# Fitting a nanobody to UPF0102 protein A3738_15885

The surface this nanobody covers includes one face of a helix, a short strand, the loop between them and a stretch near the end of the chain. It belongs to UPF0102 protein A3738_15885, from an unclassified Oleiphilus. Every structure and binding outcome here is computed, and none is measured.

Target sequence: MNNKGTKYERLAEKHLLKNGLKLIARNYSCRLGEIDLIMRDHHAIVFVEVRYRKTDTFGSAQESINNPKQAKLVKTALLYMQQHKLFDSTCRFDTVTFDTHECKQPINWIKSAFGAH

Starting nanobody: QVQLVESGGGLVQAGGSLRLSCAASGSISGFYYMGWYRQAPGKQRELVAAILIGGERMYADSVKGRFTLSRDNAKNTVYLQMNSLKPEDTAVYYCNVMQYPKYWGQGTQVTVSS

The predicted pose of the binder on its target:
Amino acid sequence: MNNKGTKYERLAEKHLLKNGLKLIARNYSCRLGEIDLIMRDHHAIVFVEVRYRKTDTFGSAQESINNPKQAKLVKTALLYMQQHKLFDSTCRFDTVTFDTHECKQPINWIKSAFGAH
Amino acid sequence: QVQLVESGGGLVQAGGSLRLSCAASGSISGFYYMGWYRQAPGKQRELVAAILIGGERMYADSVKGRFTLSRDNAKNTVYLQMNSLKPEDTAVYYCNVMQYPKYWGQGTQVTVSS
């Protein structure tokens, strides 16, 4: 785990804790993939992707996680929920994005960042 | 609110085939996958097969090569074709979507005799 990824994951965790979420796991890994943070928000299991990017690398910070990455996150989350007997729980996928070009690493937390809204 | 109806179960000899259907009605929005679970007596429900957001299909290792998912977008229906059935495939099969995992209906019974 590199120092940049760990730094931003810890910042994201602190932000989410301040907003009332509870930590379940950090850096969950299995044969299907990895999830940066797993949190609980009341009755929901929240799978969190922490992102760090330079604002001008691909033009827009509005680019979503592409479909292969979304599918990988969903596969990993399905395995996690099955293994931990959480398949009765509601779930969602959030992103926490850090943009270093503006405001010295502003935090952008998007609830339910992908899926059909 | 999503409404899912499973059908197509039954009794079949080992080596035979069945096709399960999961018809969705109402507005399907906000789901991350649509797929099939199964539960044998005394065991935990396990994921069998799913179509994920973006269209990718996944299968449990125990059914890979024998089971095939397909989707009819016009009918908003997902099918699970089960070939080369084995007694260990005996279970109640449930259709579900990830975002609404709390609602398990009656399912459809699949029984494979040796």

Numbering runs sequentially along each chain, without an antibody scheme. Each variant is compared with the parent, the best design so far. Residues marked "target" belong to the target, and all others to the binder.

## 1. S29R/Y32W

In CDR1, S29 grazes target A116. Y32 rests against target V74, C91, R92, F93, F114 and G115, hydrogen-bonding to the backbone of target F93 and F114. Might S29R/Y32W be expected to bind more poorly?

Result: No; predicted binding is similar, and the parent stays. R29 makes no lasting contact. W32 occupies much the same site with one backbone hydrogen bond, while R45 gains a salt bridge to target D88. Gains and losses may cancel.

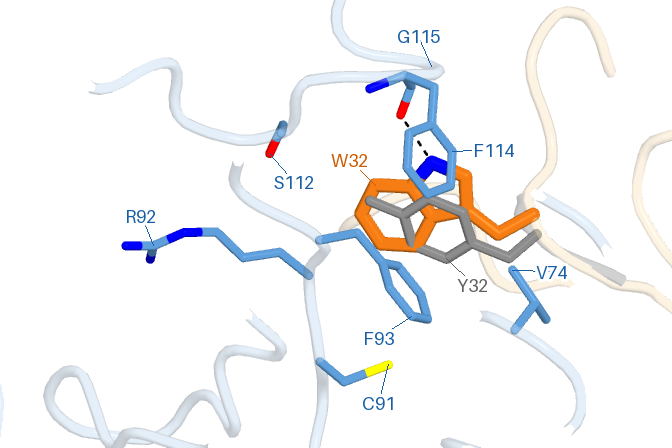
Y32W near target V74, F93 and F114, with the old side chain gray, the new one orange and target residues blue. The close-ups each come from a single predicted structure, whose polar contacts are dashed; some don't hold up in repeat predictions, and the text doesn't count them.

## 2. S29I/G30M

Beside the lightly engaged S29, G30 forms a backbone-to-backbone hydrogen bond with target A116. If S29I/G30M were made, would its modelled grip loosen?

Result: Yes, a looser grip is predicted. The variant has no reliable pose, so its contacts are unknown. Methionine may crowd a spot where glycine lets the backbones meet.

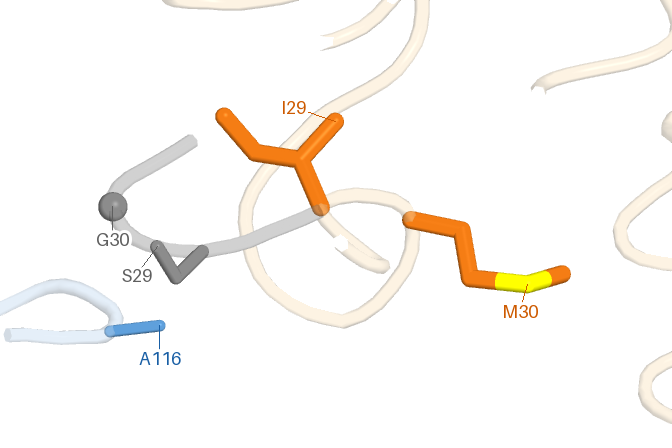
S29I/G30M near target A116, overlaid on the parent's pose.

## 3. Y32R/K102D

Y32 lies against a largely nonpolar patch, and K102 in CDR3 leans on target D88. What is your call on Y32R/K102D: keep, cut or indifferent?

Result: Cut; predicted binding worsens greatly, and the placement is uncertain. Arginine would bring charge into the nonpolar patch, and aspartate could repel target D88.

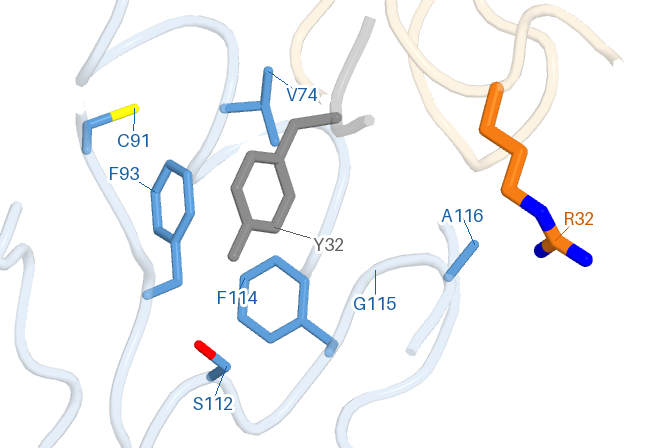
Y32R near target V74, F93 and F114, overlaid on the parent's pose.

## 4. F31H/P101L

F31 brushes target G115 and A116, while P101 in CDR3 sits on target F87, S89 and T90. Would you expect F31H/P101L to improve or spoil binding?

Result: Neither, by the prediction, so the parent stands. H31 remains peripheral. L101 touches target M81 and F87 and makes a backbone hydrogen bond with target S89, but Y32 loses target V74. This looks like an even exchange.

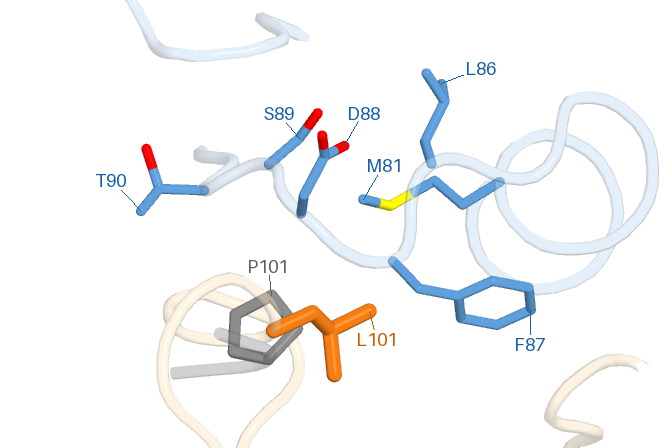
P101L beside target M81, F87 and S89.

## 5. F31D/Y32F

F31 has little contact, whereas Y32 both packs and hydrogen-bonds around target F93 and F114. Does F31D/Y32F reduce predicted binding?

Result: Yes, it sharply reduces predicted binding, leaving no dependable pose. Phenylalanine lacks tyrosine's hydroxyl, but the new charge at 31 could also be responsible.

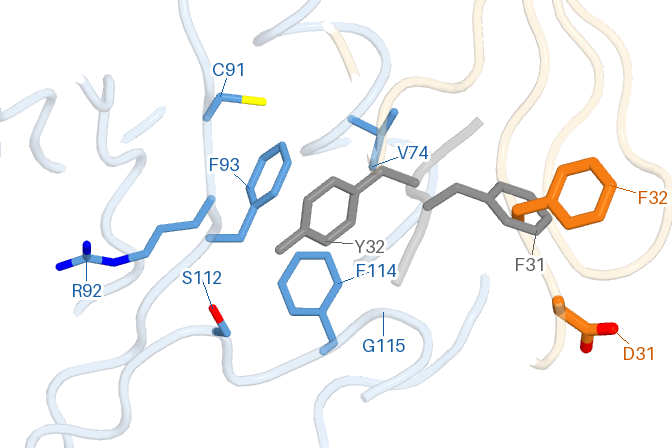
F31D/Y32F near target V74, F93 and F114, overlaid on the parent's pose.

## 6. G30E/Y32F

G30 pairs with the backbone of target A116, close to where Y32 meets target F114 and G115. Does G30E/Y32F hurt modelled binding?

Result: Yes, it hurts predicted binding, and the pose is unresolved. A long, charged side chain may fit poorly at 30. Both Y32F variants fare worse, though neither isolates that replacement.

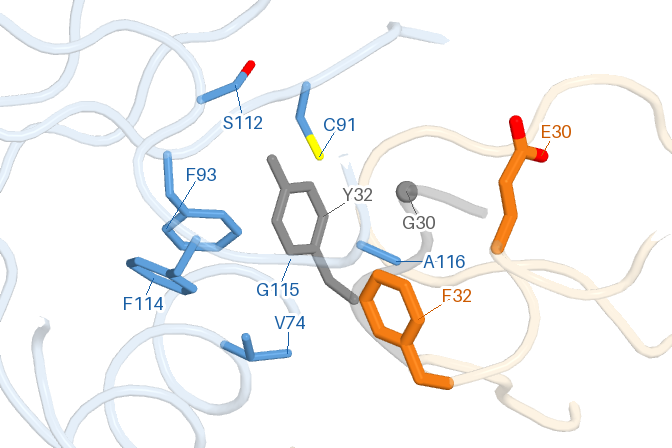
G30E/Y32F near target F93, F114 and A116, overlaid on the parent's pose.

## 7. F31I/Y33H

F31 sits at the rim, and Y33 presses on target L78 in the helix. Might F31I/Y33H be expected to bind more poorly?

Result: Yes, poorer binding is expected, with no convincing pose. Histidine is smaller and more polar than tyrosine, so it may cover the leucine less well.

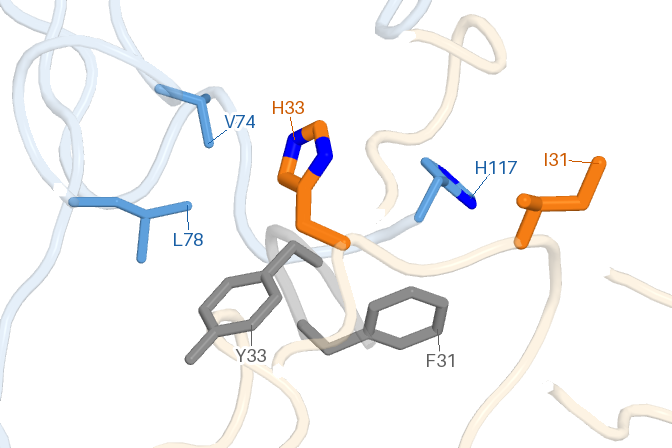
F31I/Y33H with target V74, L78 and H117.

## 8. F31R/L52I

F31 skims the target's tail, while L52 in CDR2 lies against target A71 and K75. If F31R/L52I were made, would its modelled grip loosen?

Result: Yes, its predicted grip loosens, and no trustworthy pose shows why. Isoleucine branches closer to the backbone than leucine and may fit the helix differently, or the added arginine may interfere.

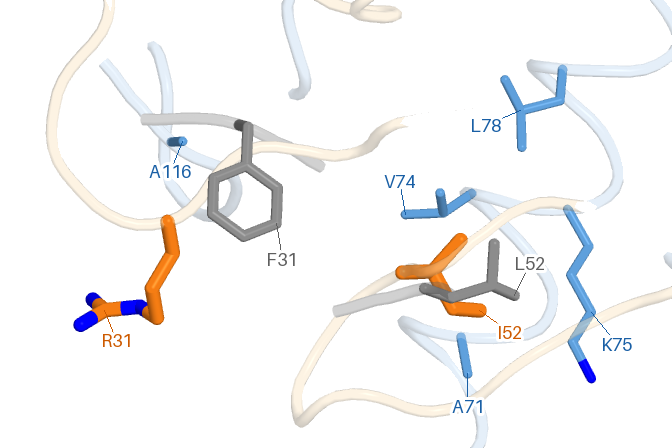
F31R/L52I with target A71, K75 and A116.

## 9. Y33G/G54R

Y33 covers target L78, and G54 in CDR2 just reaches target N67. What is your call on Y33G/G54R: keep, cut or indifferent?

Result: Cut; predicted binding worsens and the docking is uncertain. Glycine removes the ring that covers the helix, while arginine may restrict the CDR2 loop.

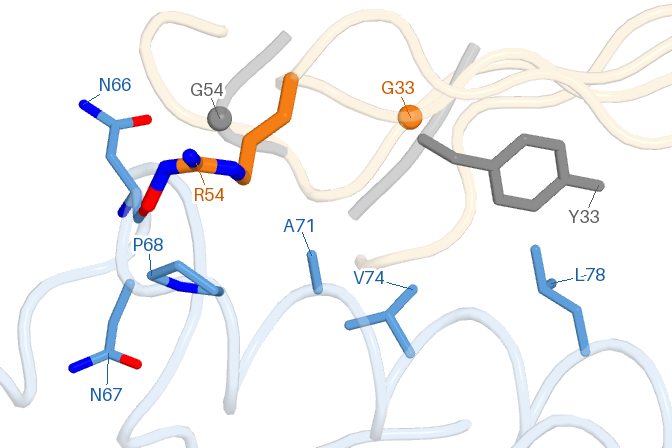
Y33G/G54R with target N67, V74 and L78.

## 10. Y33G/I53D

Y33 contacts target L78, and I53 in CDR2 nestles against target Q70 and G115. Would you expect Y33G/I53D to improve or spoil binding?

Result: It is predicted to spoil binding, and no firm pose emerges. Two packing side chains go at once, one replaced by a charge, which probably leaves the helix poorly covered.

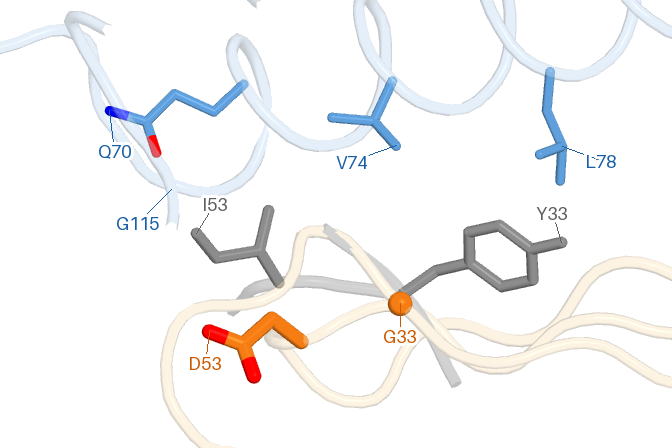
Y33G/I53D with target Q70, L78 and G115.

## 11. L52A/Q99L

L52 meets target A71 and K75, while Q99 in CDR3 grazes target T90 and C91. Does L52A/Q99L reduce predicted binding?

Result: Yes, predicted binding falls, without a reliable pose. Alanine may be too short to reach the helix, although leucine at 99 could share the blame.

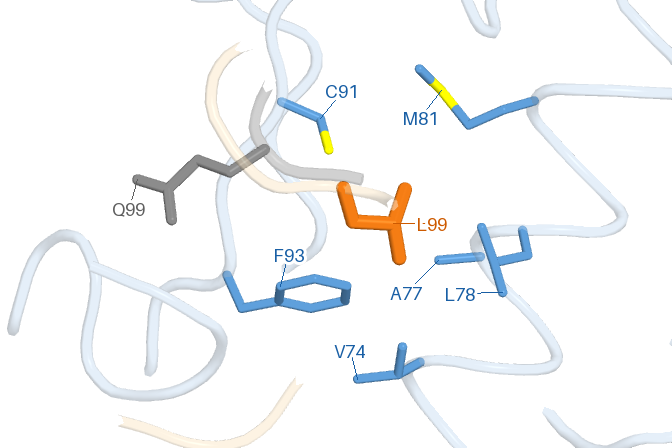
Q99L with target L78, M81, C91 and F93.

## 12. Y32W/G54P

Y32 occupies the patch around target F93, and G54 lies at the edge near target N67. Does Y32W/G54P hurt modelled binding?

Result: Yes, it hurts predicted binding and leaves the placement in doubt. Since Y32W is tolerated alongside S29R, suspicion falls on proline, which may force CDR2 into another shape.

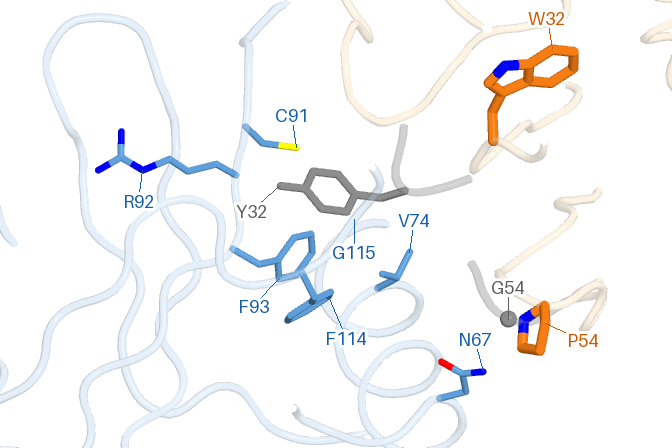
Y32W/G54P near target N67, F93 and F114, overlaid on the parent's pose.

## 13. Y32L/M98Q

Y32 supplies broad packing and hydrogen bonds to the target backbone. M98 in CDR3 lies against target A77, L78, C91 and F93. Might Y32L/M98Q be expected to bind more poorly?

Result: No; it is expected to bind far better and becomes the parent. L32 keeps nonpolar contact with target V74, F93 and F114, without tyrosine's hydrogen bonds. Q98 hydrogen-bonds to target T90 and the backbone of target C91. Elsewhere, Y33 gains target V74 and Y37 gains target F87.

A compact hydrophobic residue and an amide that pairs with the strand may fit better together, though neither can be credited alone. The tyrosine hydroxyl at 32 appears dispensable in this combination.

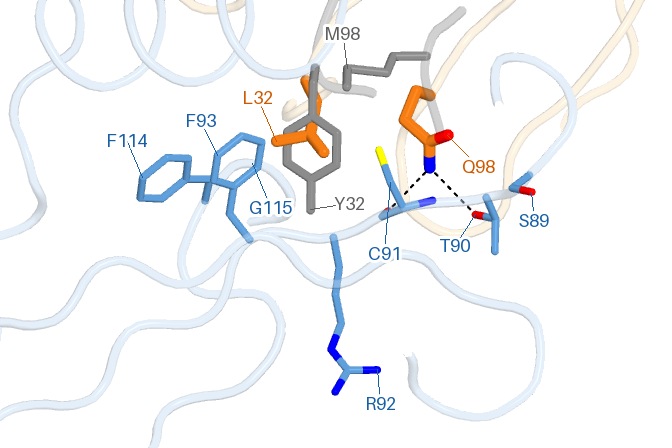
Y32L/M98Q beside target T90, C91, F93 and F114.

## 14. G30K/A50K

In the new parent, G30 still bonds to the backbone of target A116, and A50 in CDR2 has no lasting target contact. If G30K/A50K were made, would its modelled grip loosen?

Result: Yes, its predicted grip loosens greatly, with no credible pose. Lysine is another long side chain at 30, and at 50 it may crowd neighbouring binder residues.

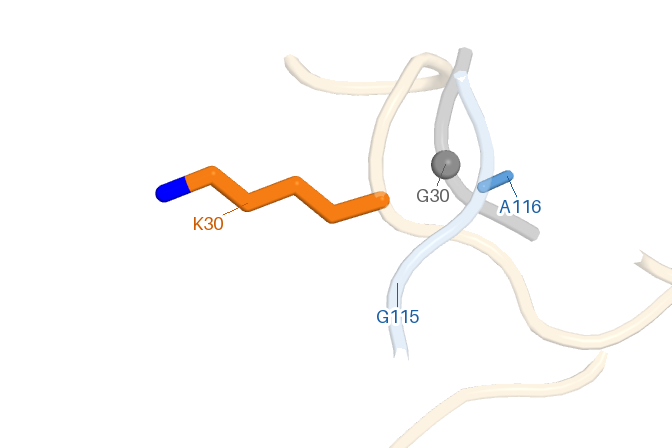
G30K beside target G115 and A116.

## 15. Y33F/Y100R

Y33 now covers target V74 and L78. Y100 in CDR3 touches target A44, T90 and R92, also hydrogen-bonding to the last. What is your call on Y33F/Y100R: keep, cut or indifferent?

Result: Keep; predicted binding improves, making this the parent. F33 extends its packing to target M81, while R100 trades the old contacts for a hydrogen bond to target S112. Framework Q44 and R45 gain hydrogen bonds with target Q82. A wholly nonpolar ring plausibly suits this helix face, but either replacement could drive the gain.

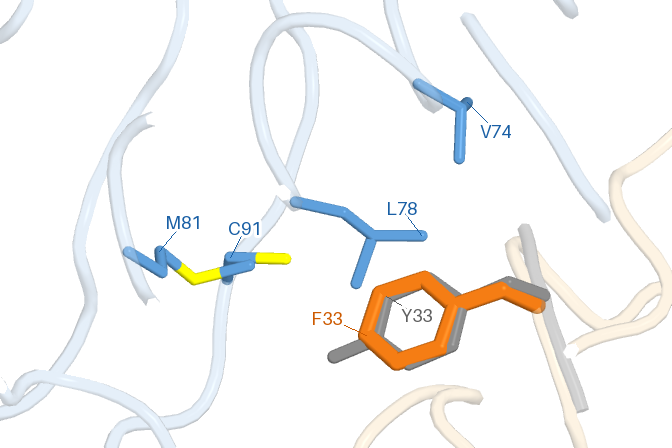
Y33F against target V74, L78 and M81.

## 16. L52K/I53Q

L52 rests on target K75, and I53 on target Q70, V74 and F114. Would you expect L52K/I53Q to improve or spoil binding?

Result: It is predicted to spoil binding badly, and the pose is unreliable. Both hydrophobic side chains become polar, and the new lysine could repel target K75.

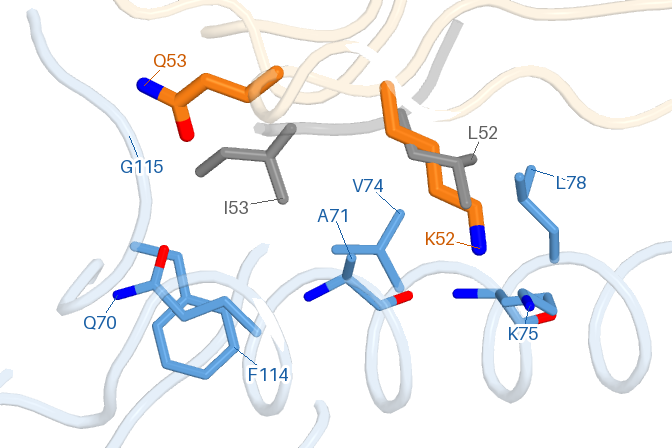
L52K/I53Q near target Q70, V74, K75 and F114, overlaid on the parent's pose.

## 17. G30N/K102R

G30 retains its bond to target A116. K102 hydrogen-bonds to the backbone of target F87 and lies along target D88, S89 and T90. Does G30N/K102R reduce predicted binding?

Result: No, predicted binding holds, and the parent is unchanged. N30 only brushes target A116, so that backbone bond seems expendable here. R102 bonds to the backbone of target F87 and S89, probably filling lysine's role as a long, positive donor.

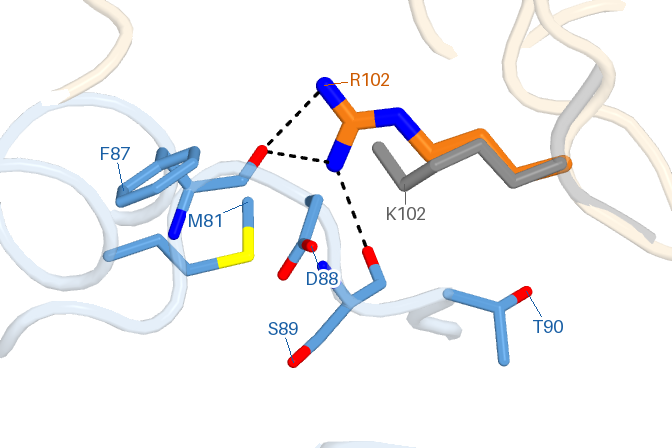
K102R along target F87, D88, S89 and T90.

## 18. E56D/R57L

In CDR2, E56 forms a salt bridge with target K75, while R57 has no stable target contact. Does E56D/R57L hurt modelled binding?

Result: No, predicted binding is essentially unchanged, so the parent remains. The shorter D56 loses the bridge, L57 stays unengaged, and M58 gains target L78. The bridge may contribute little, or the added packing may compensate.

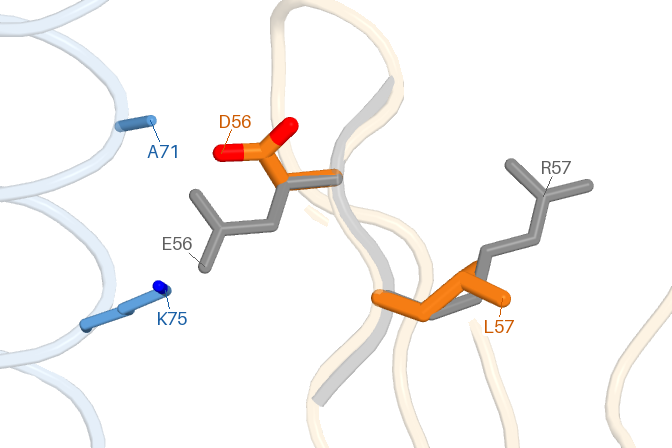
E56D/R57L near target A71 and K75.

## 19. Q99S/K102H

Q99 lightly touches target T90 and C91, and K102 runs along the loop from target F87 to T90. Might Q99S/K102H be expected to bind more poorly?

Result: Yes, much poorer binding is expected. S99 has no persistent contact, although H102 still hydrogen-bonds to target D88 and T90. Further away, F33 loses target M81, and Q44 and R45 lose their bonds to target Q82. Giving up the positive charge may shift the binder, but the local contacts alone do not explain so large a drop.

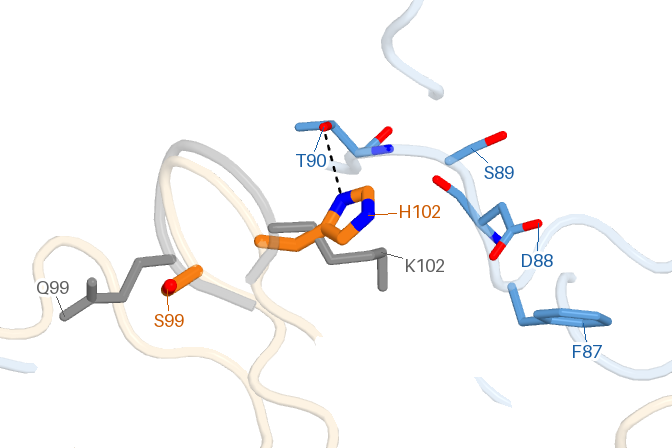
Q99S/K102H beside target F87, D88, S89 and T90.

## What this target wants from a binder

The best design is Y32L/Y33F/M98Q/Y100R, from variant 15. Its interface is confidently modelled, and it is predicted to bind far better than the start.

Final nanobody: QVQLVESGGGLVQAGGSLRLSCAASGSISGFLFMGWYRQAPGKQRELVAAILIGGERMYADSVKGRFTLSRDNAKNTVYLQMNSLKPEDTAVYYCNVQQRPKYWGQGTQVTVSS

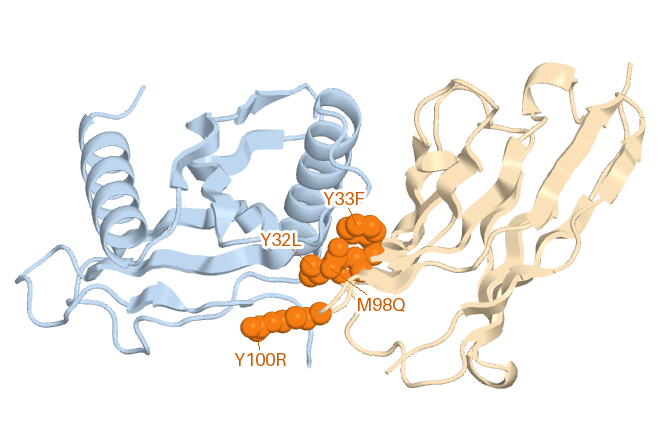
The final complex, with the target pale blue, the binder pale orange and the side chains that differ from the start as orange spheres.

Because replacements come in pairs, preferences at single positions are inferences. The predictions favor a hydrophobic centre: leucine at 32 against target C91, F93 and F114, phenylalanine at 33 on target V74, L78 and M81, and L52 and I53 along the helix.

Around that centre they favor hydrogen bonding. Glutamine at 98 pairs with target T90 and C91, arginine at 100 reaches target S112, and lysine or arginine at 102 follows the loop around target D88. The framework also takes part, with Y37, Q44, R45 and W104 gathered around target F87 and hydrogen bonds reaching target Q82.

The predictions disfavor variants with charge at 32, 52 or 53, glycine or histidine at 33, long side chains at 30, arginine or proline at 54, or no positive charge at 102. Positions 56 and 57 appear more forgiving.